# A helical minibinder against a putative Campylobacter lipoprotein

A methionine on a strand of the target, a putative lipoprotein from Campylobacter, lay within reach of both interface helices of a 63-residue minibinder. The rest of the site mixed nonpolar and charged side chains, mostly on strands. The structures and binding effects described here were all computed, and none of the binders was made or tested.

Target sequence: MSIYKFSFKISILSAFATLFLGCFAYQPQHSSSVLFSFITPNLRISDAGFIHKYTNQTQIQIYNSGALVLNLKLAENICINGVCSDYQSFNIKYLRSTHYDEILDNIISKIPIYDGANLQKTNCGFEQNIANKMIKYEVCDNLVKFIDSKNMVKIIIRELQ

Starting binder: SMLEKVKAGLFRLLGMVLEAMANEEDPEMKMGLSALAMYTMDLIPDAEELIYEEREREEEENQ

Predicted complex (target, then binder):
């Protein structure tokens, strides 16, 4: 008793495995609490929140007084509060410049921009002064600063303990 | 808190400066307004850092 009871148990186990795999695939590999500033004429955010790093995407969630005010997702496309576009369109609108697609992800990930142009090591990380673009980029321990004076863009990220 | 009001005030100032820039026709005046906007944008993250420090201190006092 009986092949249908055995088949039912296999089906239940398969359903649990599917749910488990789906749940595991959506868990972040790394999460950080942050103070996050993204200030341009078009986007004016400076509040606490979280950065979640997944296998194939990064999600930034920023809250003001308990309300989600920024939900930024970097994946194959980039989405702000559920409105998605390609990276070129995002860079033109929110970074106000024609940067390469990965620049925001590089900034969030604390790695050099523009193939390490003018990179100078510091005692806590590195900085890049890309004078022809009027960009100052600094990574020092848990702090990232990206300042584009030409286009009036300031991104500052402090990871919290 | 007072610091939250300061941050809100800086955002209001930034909005006013950006509106003034949009309505300004003189290129030299636009450049001055742009510099003022950049200075204002520099202060907002500093205000958020102070707000965070205030919350940390209050949490320590309440433990």
């Amino acid at each position: 008793m009986s092949i249908y009871k055995f088949s039912f148990k296999i089906s239940i186990l398969s359903a649990f495995a599917t749910l488990f795999l789906g749940c595991f695939a959506y868990q972040p590999q790394h999460s950080s609490s942050v103070l996050f500033s993204f200030i341009t004429p078009n986007l004016r955010i400076s509040d606490a929140g979280f950065i979640h790093k997944y296998t194939n995407q990064t999600q930034i969630q920023i809250y003001n007084s308990g309300a989600l005010v920024l939900n930024l997702k970097l994946a194959e496309n980039i989405c702000i509060n559920g409105v998605c576009s390609d990276y070129q369109s995002f860079n033109i609108k929110y970074l106000r410049s024609t940067h390469y697609d990965e620049i925001l992800d590089n900034i969030i990930s604390k790695i050099p921009i523009y193939d390490g142009a003018n990179l100078q090591k510091t005692n806590c990380g590195f900085e890049q002064n890309i004078a022809n673009k009027m960009i100052k980029y600094e990574v020092c321990d848990n702090l990232v600063k990206f300042i584009d004076s030409k286009n009036m863009v300031k991104i500052i990220i402090r990871e919290l303990q | 808190s007072m610091l939250e009001k300061v941050k809100a005030g800086l955002f209001r100032l930034l909005g006013m400066v950006l509106e003034a820039m949009a309505n300004e026709e003189d290129p030299e005046m636009k450049m001055g307004l742009s510099a003022l906007a950049m200075y204002t944008m520099d202060l907002i993250p500093d205000a958020e850092e102070l707000i965070y420090e205030e919350r940390e201190r209050e949490e320590e006092e309440n433990q």

Each variant introduced one swap into the running best, initially the starting binder, and was compared with it.

## Around target Met152

The swap p.Ser34Val, in helix 2, was predicted to impair binding severely. Binder Ser34 had only grazed target Met152, and the valine variant could not be placed reliably on the target. A branched side chain may have fitted poorly in this stretch of helix, but there were no dependable contacts to establish the cause.

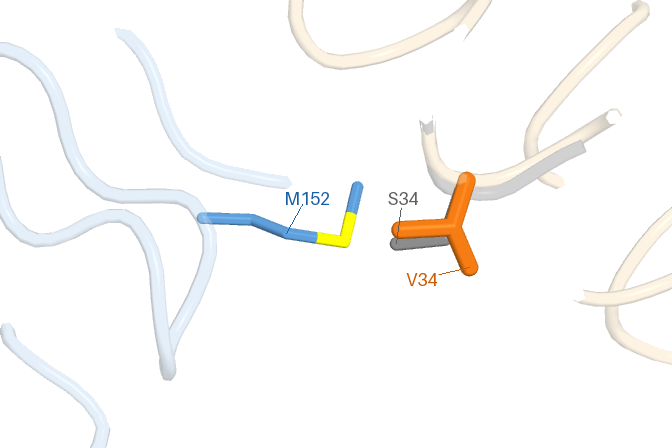
The p.Ser34Val variant is laid onto the earlier pose, with the old side chain in gray, the new one in orange and target Met152 in blue. Dashes in these pictures mark polar contacts in a single prediction; the discussion ignores those that don't recur across predictions.

With p.Met21His, in helix 1, predicted affinity increased, and this variant became the running best. Histidine rested against target Met152, as methionine had. Binder Leu18 now reached Met152 too, while binder Met41 lost contact with target Val153. The compact ring may have allowed better packing around the target's methionine.

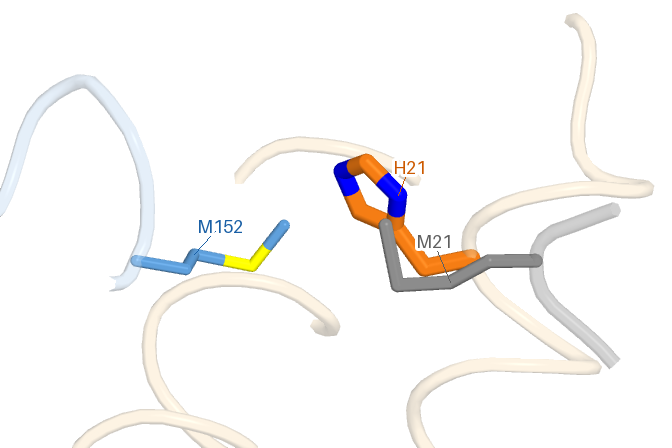
The p.Met21His swap is shown beside target Met152.

## Beside target Asp47

In helix 2, p.Glu48Leu was expected to enhance affinity greatly. Binder Glu48 had lain against target Ser46 and Asp47, bringing two negative charges together. Leucine kept both contacts and added target Leu35, which binder Glu49 stopped touching. Relief of repulsion and new nonpolar packing probably both helped. The swap was carried forward with His21.

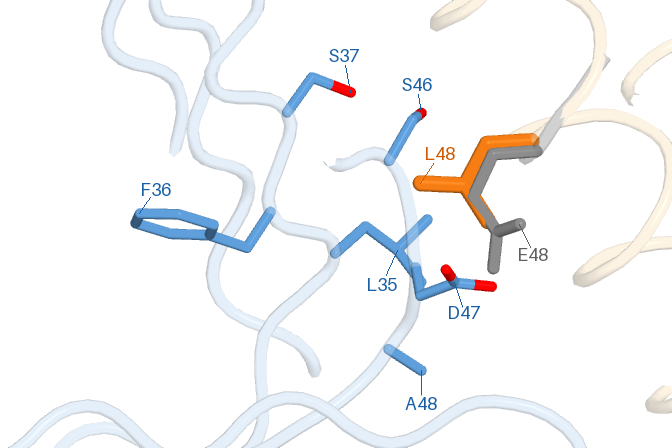
Target Leu35, Ser46, Asp47 and their neighbors surround p.Glu48Leu.

## Helix 1 near target Pro41 and Arg44

Predicted affinity decreased with p.Gly15Tyr. Like glycine, tyrosine made only glancing contact with target Arg44, although binder Leu14 now settled against that arginine. The ring apparently added bulk without finding a partner, but the contacts did not show why this was harmful.

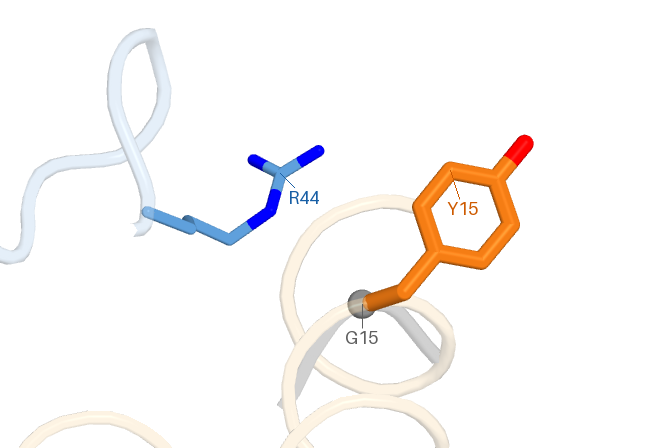
The p.Gly15Tyr swap appears with target Arg44.

The p.Leu14Trp variant was a poorer predicted binder. Leucine had scarcely reached target Ile39, whereas tryptophan spread across target Ile39, Thr40, Pro41 and Arg44. Binder Phe11 and Met41 also gained contacts, but binder Glu4 came close to the similarly charged target Asp47. That repulsion, or the cost of accommodating the large ring, may have outweighed the added packing.

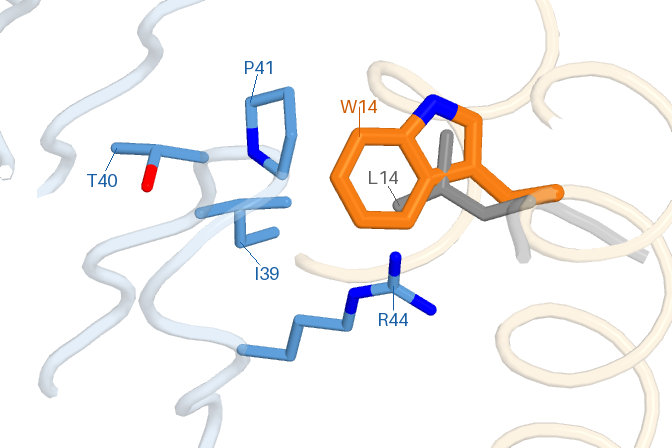
Target Ile39, Thr40, Pro41 and Arg44 are drawn around p.Leu14Trp.

One turn along the helix, p.Leu18Glu was expected to reduce affinity. Leucine had touched target Pro41 and Met152. Glutamate kept Pro41 and formed a salt bridge with target Arg44, but both it and binder His21 lost Met152. The new charge pair, even with extra contacts from binder Phe11 and Met41, seemingly did not repay that lost packing.

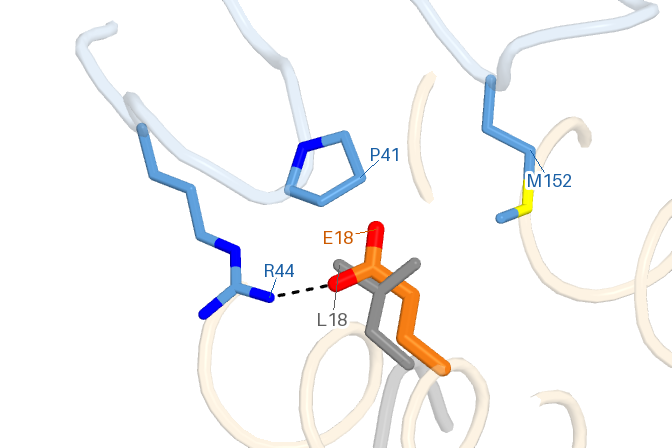
The p.Leu18Glu swap is shown with target Pro41, Arg44 and Met152.

The swap p.Phe11Val was predicted to impair binding. The binder's phenyl ring had covered target Arg44, Ile45 and Ser46, while valine only brushed Arg44. New contacts from binder Leu14 and Met41 did not compensate. Valine may have been too short, and its branching next to the backbone generally suits helices poorly.

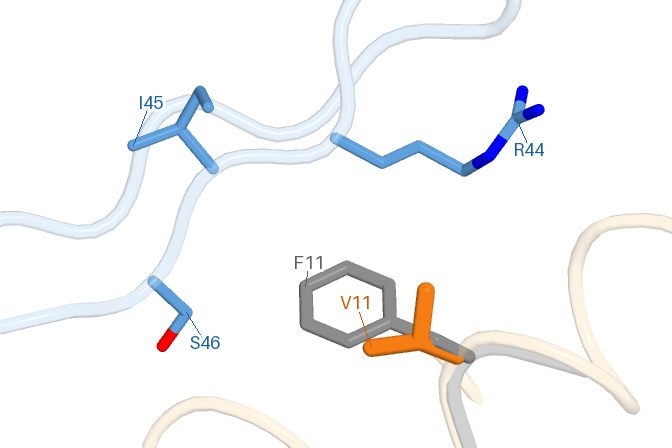
Target Arg44, Ile45 and Ser46 accompany p.Phe11Val.

## Across the target's strands

For p.Met41Leu, in helix 2, predicted affinity decreased sharply. Binder Met41 had reached target Ile39, Thr40, Met152 and Lys154. Leucine retained only Ile39 and Met152, although binder Pro45 picked up Lys154 and binder Phe11 gained Ile39. Since methionine and leucine are both nonpolar, the difference probably lay in methionine's longer, more flexible shape.

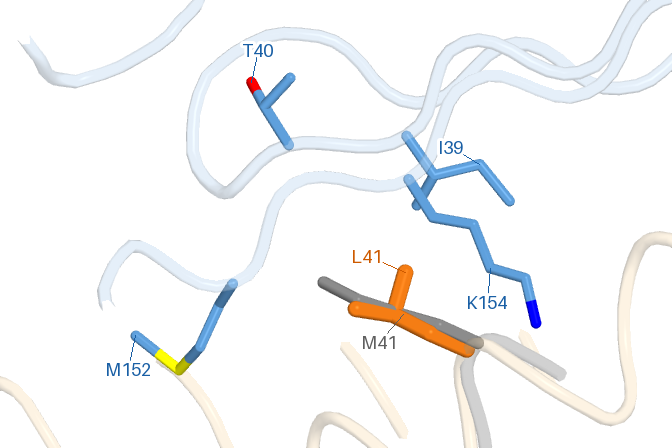
The p.Met41Leu swap is drawn among target Ile39, Thr40, Met152 and Lys154.

Back in helix 1, p.Phe11Glu gave a poorer predicted binder. Glutamate gave up the ring's packing on target Arg44, Ile45 and Ser46, merely skimming Ser46 and forming no salt bridge with the arginine. Binder Lys7, Leu14 and Leu18 gained contacts, while His21 lost target Met152. A charged group appeared to be a poor substitute for nonpolar bulk here.

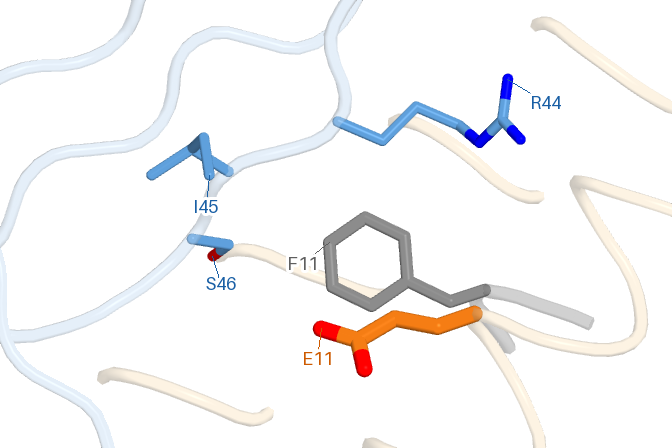
The p.Phe11Glu swap appears alongside target Arg44, Ile45 and Ser46.

The helix 2 swap p.Glu49Leu left predicted affinity about the same and was not kept. Glutamate had both packed against target Arg158 and formed a salt bridge with it, and leucine preserved only the packing. The bridge may have been worth little, as is common when water competes for the charges.

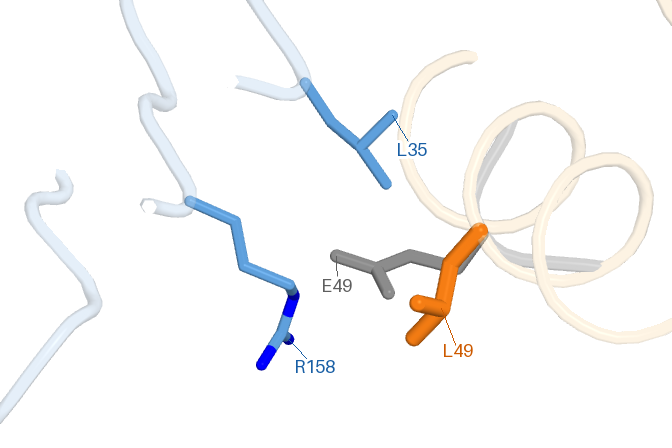
Target Leu35 and Arg158 are shown with p.Glu49Leu.

A turn earlier in helix 2, p.Pro45Val was predicted to improve binding. Proline had contacted target Ser37, Ile39 and Ile156, but valine kept only Ile156, and binder Met38 lost target Ser149. The contacts therefore did not explain the gain. Proline lacks the backbone hydrogen needed for helical hydrogen bonding, so replacing it may have steadied the helix. Val45 joined His21 and Leu48 in the running best.

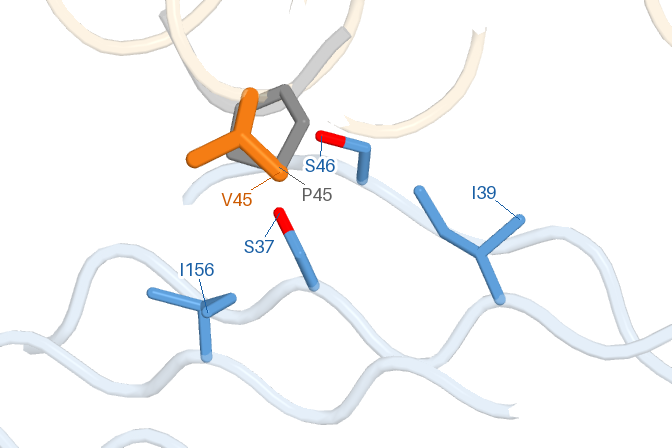
The p.Pro45Val swap is drawn with target Ser37, Ile39, Ser46 and Ile156.

Predicted affinity was essentially unchanged by p.Phe11Met, so phenylalanine stayed. Methionine lay along the same target residues, Arg44, Ile45 and Ser46. This suggested that a long nonpolar chain could stand in for the aromatic ring.

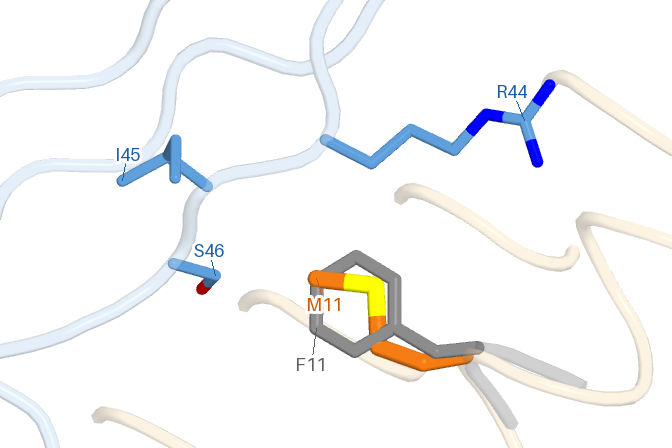
Target Arg44, Ile45 and Ser46 are displayed beside p.Phe11Met.

The p.Glu49Phe variant was a comparable predicted binder and was not carried forward. Phenylalanine gave up the salt bridge but still leaned on target Arg158, and it added target Leu35 and Leu143. Binder Phe11 lost target Ile45. Together with the leucine result, this pointed to a tolerant position where charge and packing offered similar returns.

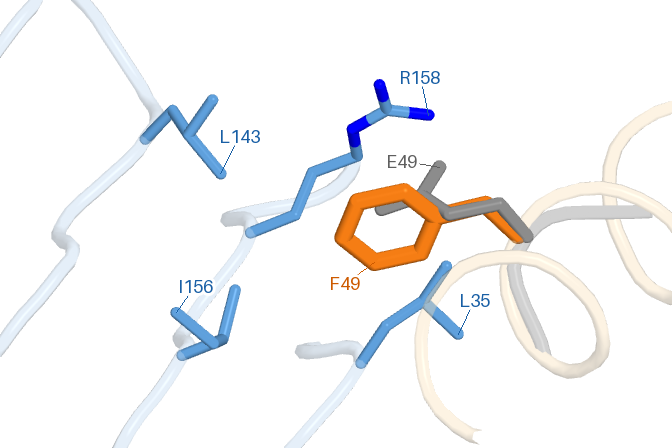
The p.Glu49Phe swap is shown among target Leu35, Leu143, Ile156 and Arg158.

The swap p.Met41Tyr was expected to reduce affinity greatly. In the running best, methionine touched target Ile39, Met152 and Lys154. Tyrosine met target Ile39, Thr40 and Lys154, but exchanged packing on Met152 for a hydrogen bond to its backbone. Binder His21 also lost Met152, and Phe11 lost target Ile45. Like leucine, the ring probably could not reproduce methionine's flexible fit.

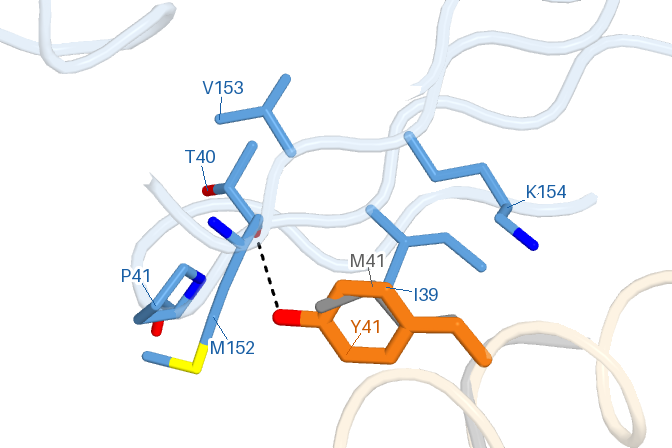
Target Ile39, Thr40, Met152, Lys154 and adjacent residues frame p.Met41Tyr.

With p.Phe11Leu, predicted affinity held roughly level, and the running best was retained. Leucine lost the ring's packing along target Arg44 to Ser46 and hardly touched Arg44. Valine had done the same and fared worse, so these contacts could not account for both outcomes. Leucine's greater nonpolar bulk or stronger preference for helices may have made the difference.

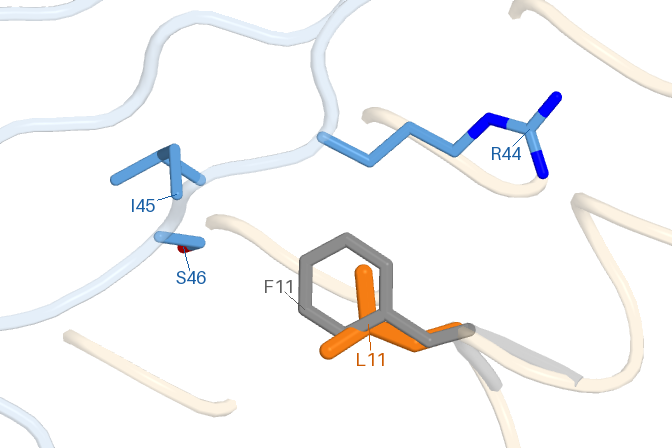
The p.Phe11Leu swap is pictured with target Arg44, Ile45 and Ser46.

## Helix 2 over target Lys154 and Ile39

The p.Asp42Ala variant was a far poorer predicted binder. Binder Asp42 had formed a salt bridge with target Lys154, and with alanine no trustworthy binding arrangement emerged. That charge pair may have helped to position helix 2, although the uncertain structure left this tentative.

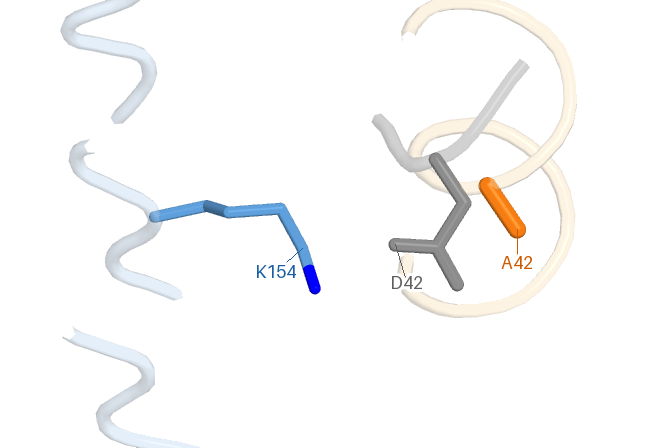
The p.Asp42Ala variant is laid onto the earlier pose beside target Lys154.

Nearby, p.Ile44Ser was predicted to impair binding. Isoleucine had nestled against target Ile39, whereas serine made only faint contact with target Ile39 and Ser46. Binder Phe11, Leu14 and Met38 gained contacts, but these apparently could not replace the nonpolar pairing of the two isoleucines.

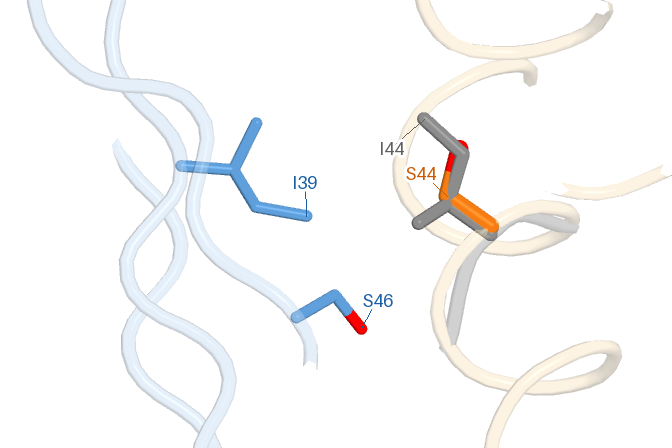
Target Ile39 and Ser46 are drawn with p.Ile44Ser.

## The whole interface

The best design overall combined p.Met21His, p.Glu48Leu and p.Pro45Val. It was a far better predicted binder than the start, with a confidently modelled interface.

Final binder: SMLEKVKAGLFRLLGMVLEAHANEEDPEMKMGLSALAMYTMDLIVDALELIYEEREREEEENQ

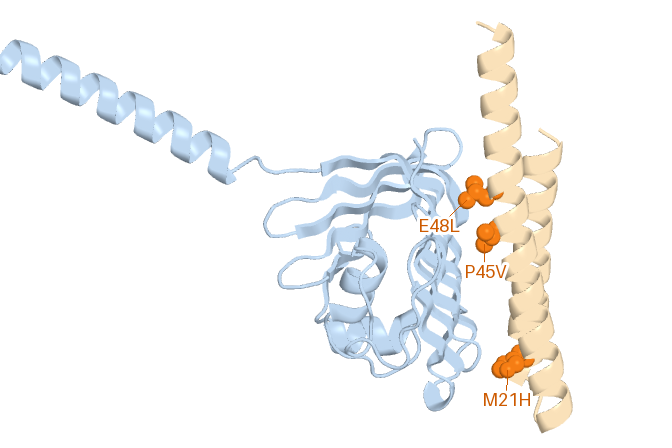
The final complex is shown with the target in pale blue, the binder in pale orange and the side chains that differ from the start as orange spheres.

The predictions favored an interface carried largely by binder helix 2. They preferred flexible methionine at 41 between target Ile39 and Met152, aspartate at 42 opposite target Lys154, and nonpolar isoleucine at 44. Leucine suited position 48 beside target Leu35 and Asp47, valine outperformed proline at 45, and small serine was preferred to valine at 34. Position 49 accepted either glutamate or a nonpolar side chain.

On binder helix 1, the predictions favored a sizeable nonpolar residue at 11, whether phenylalanine, methionine or leucine, with Leu18 and His21 against target Met152. They argued against glutamate at binder positions 11, 18 and 48, bulky aromatics at 14 and 15, and branched or ring-bearing replacements at 41, even where such a swap added a salt bridge, a hydrogen bond or more packing.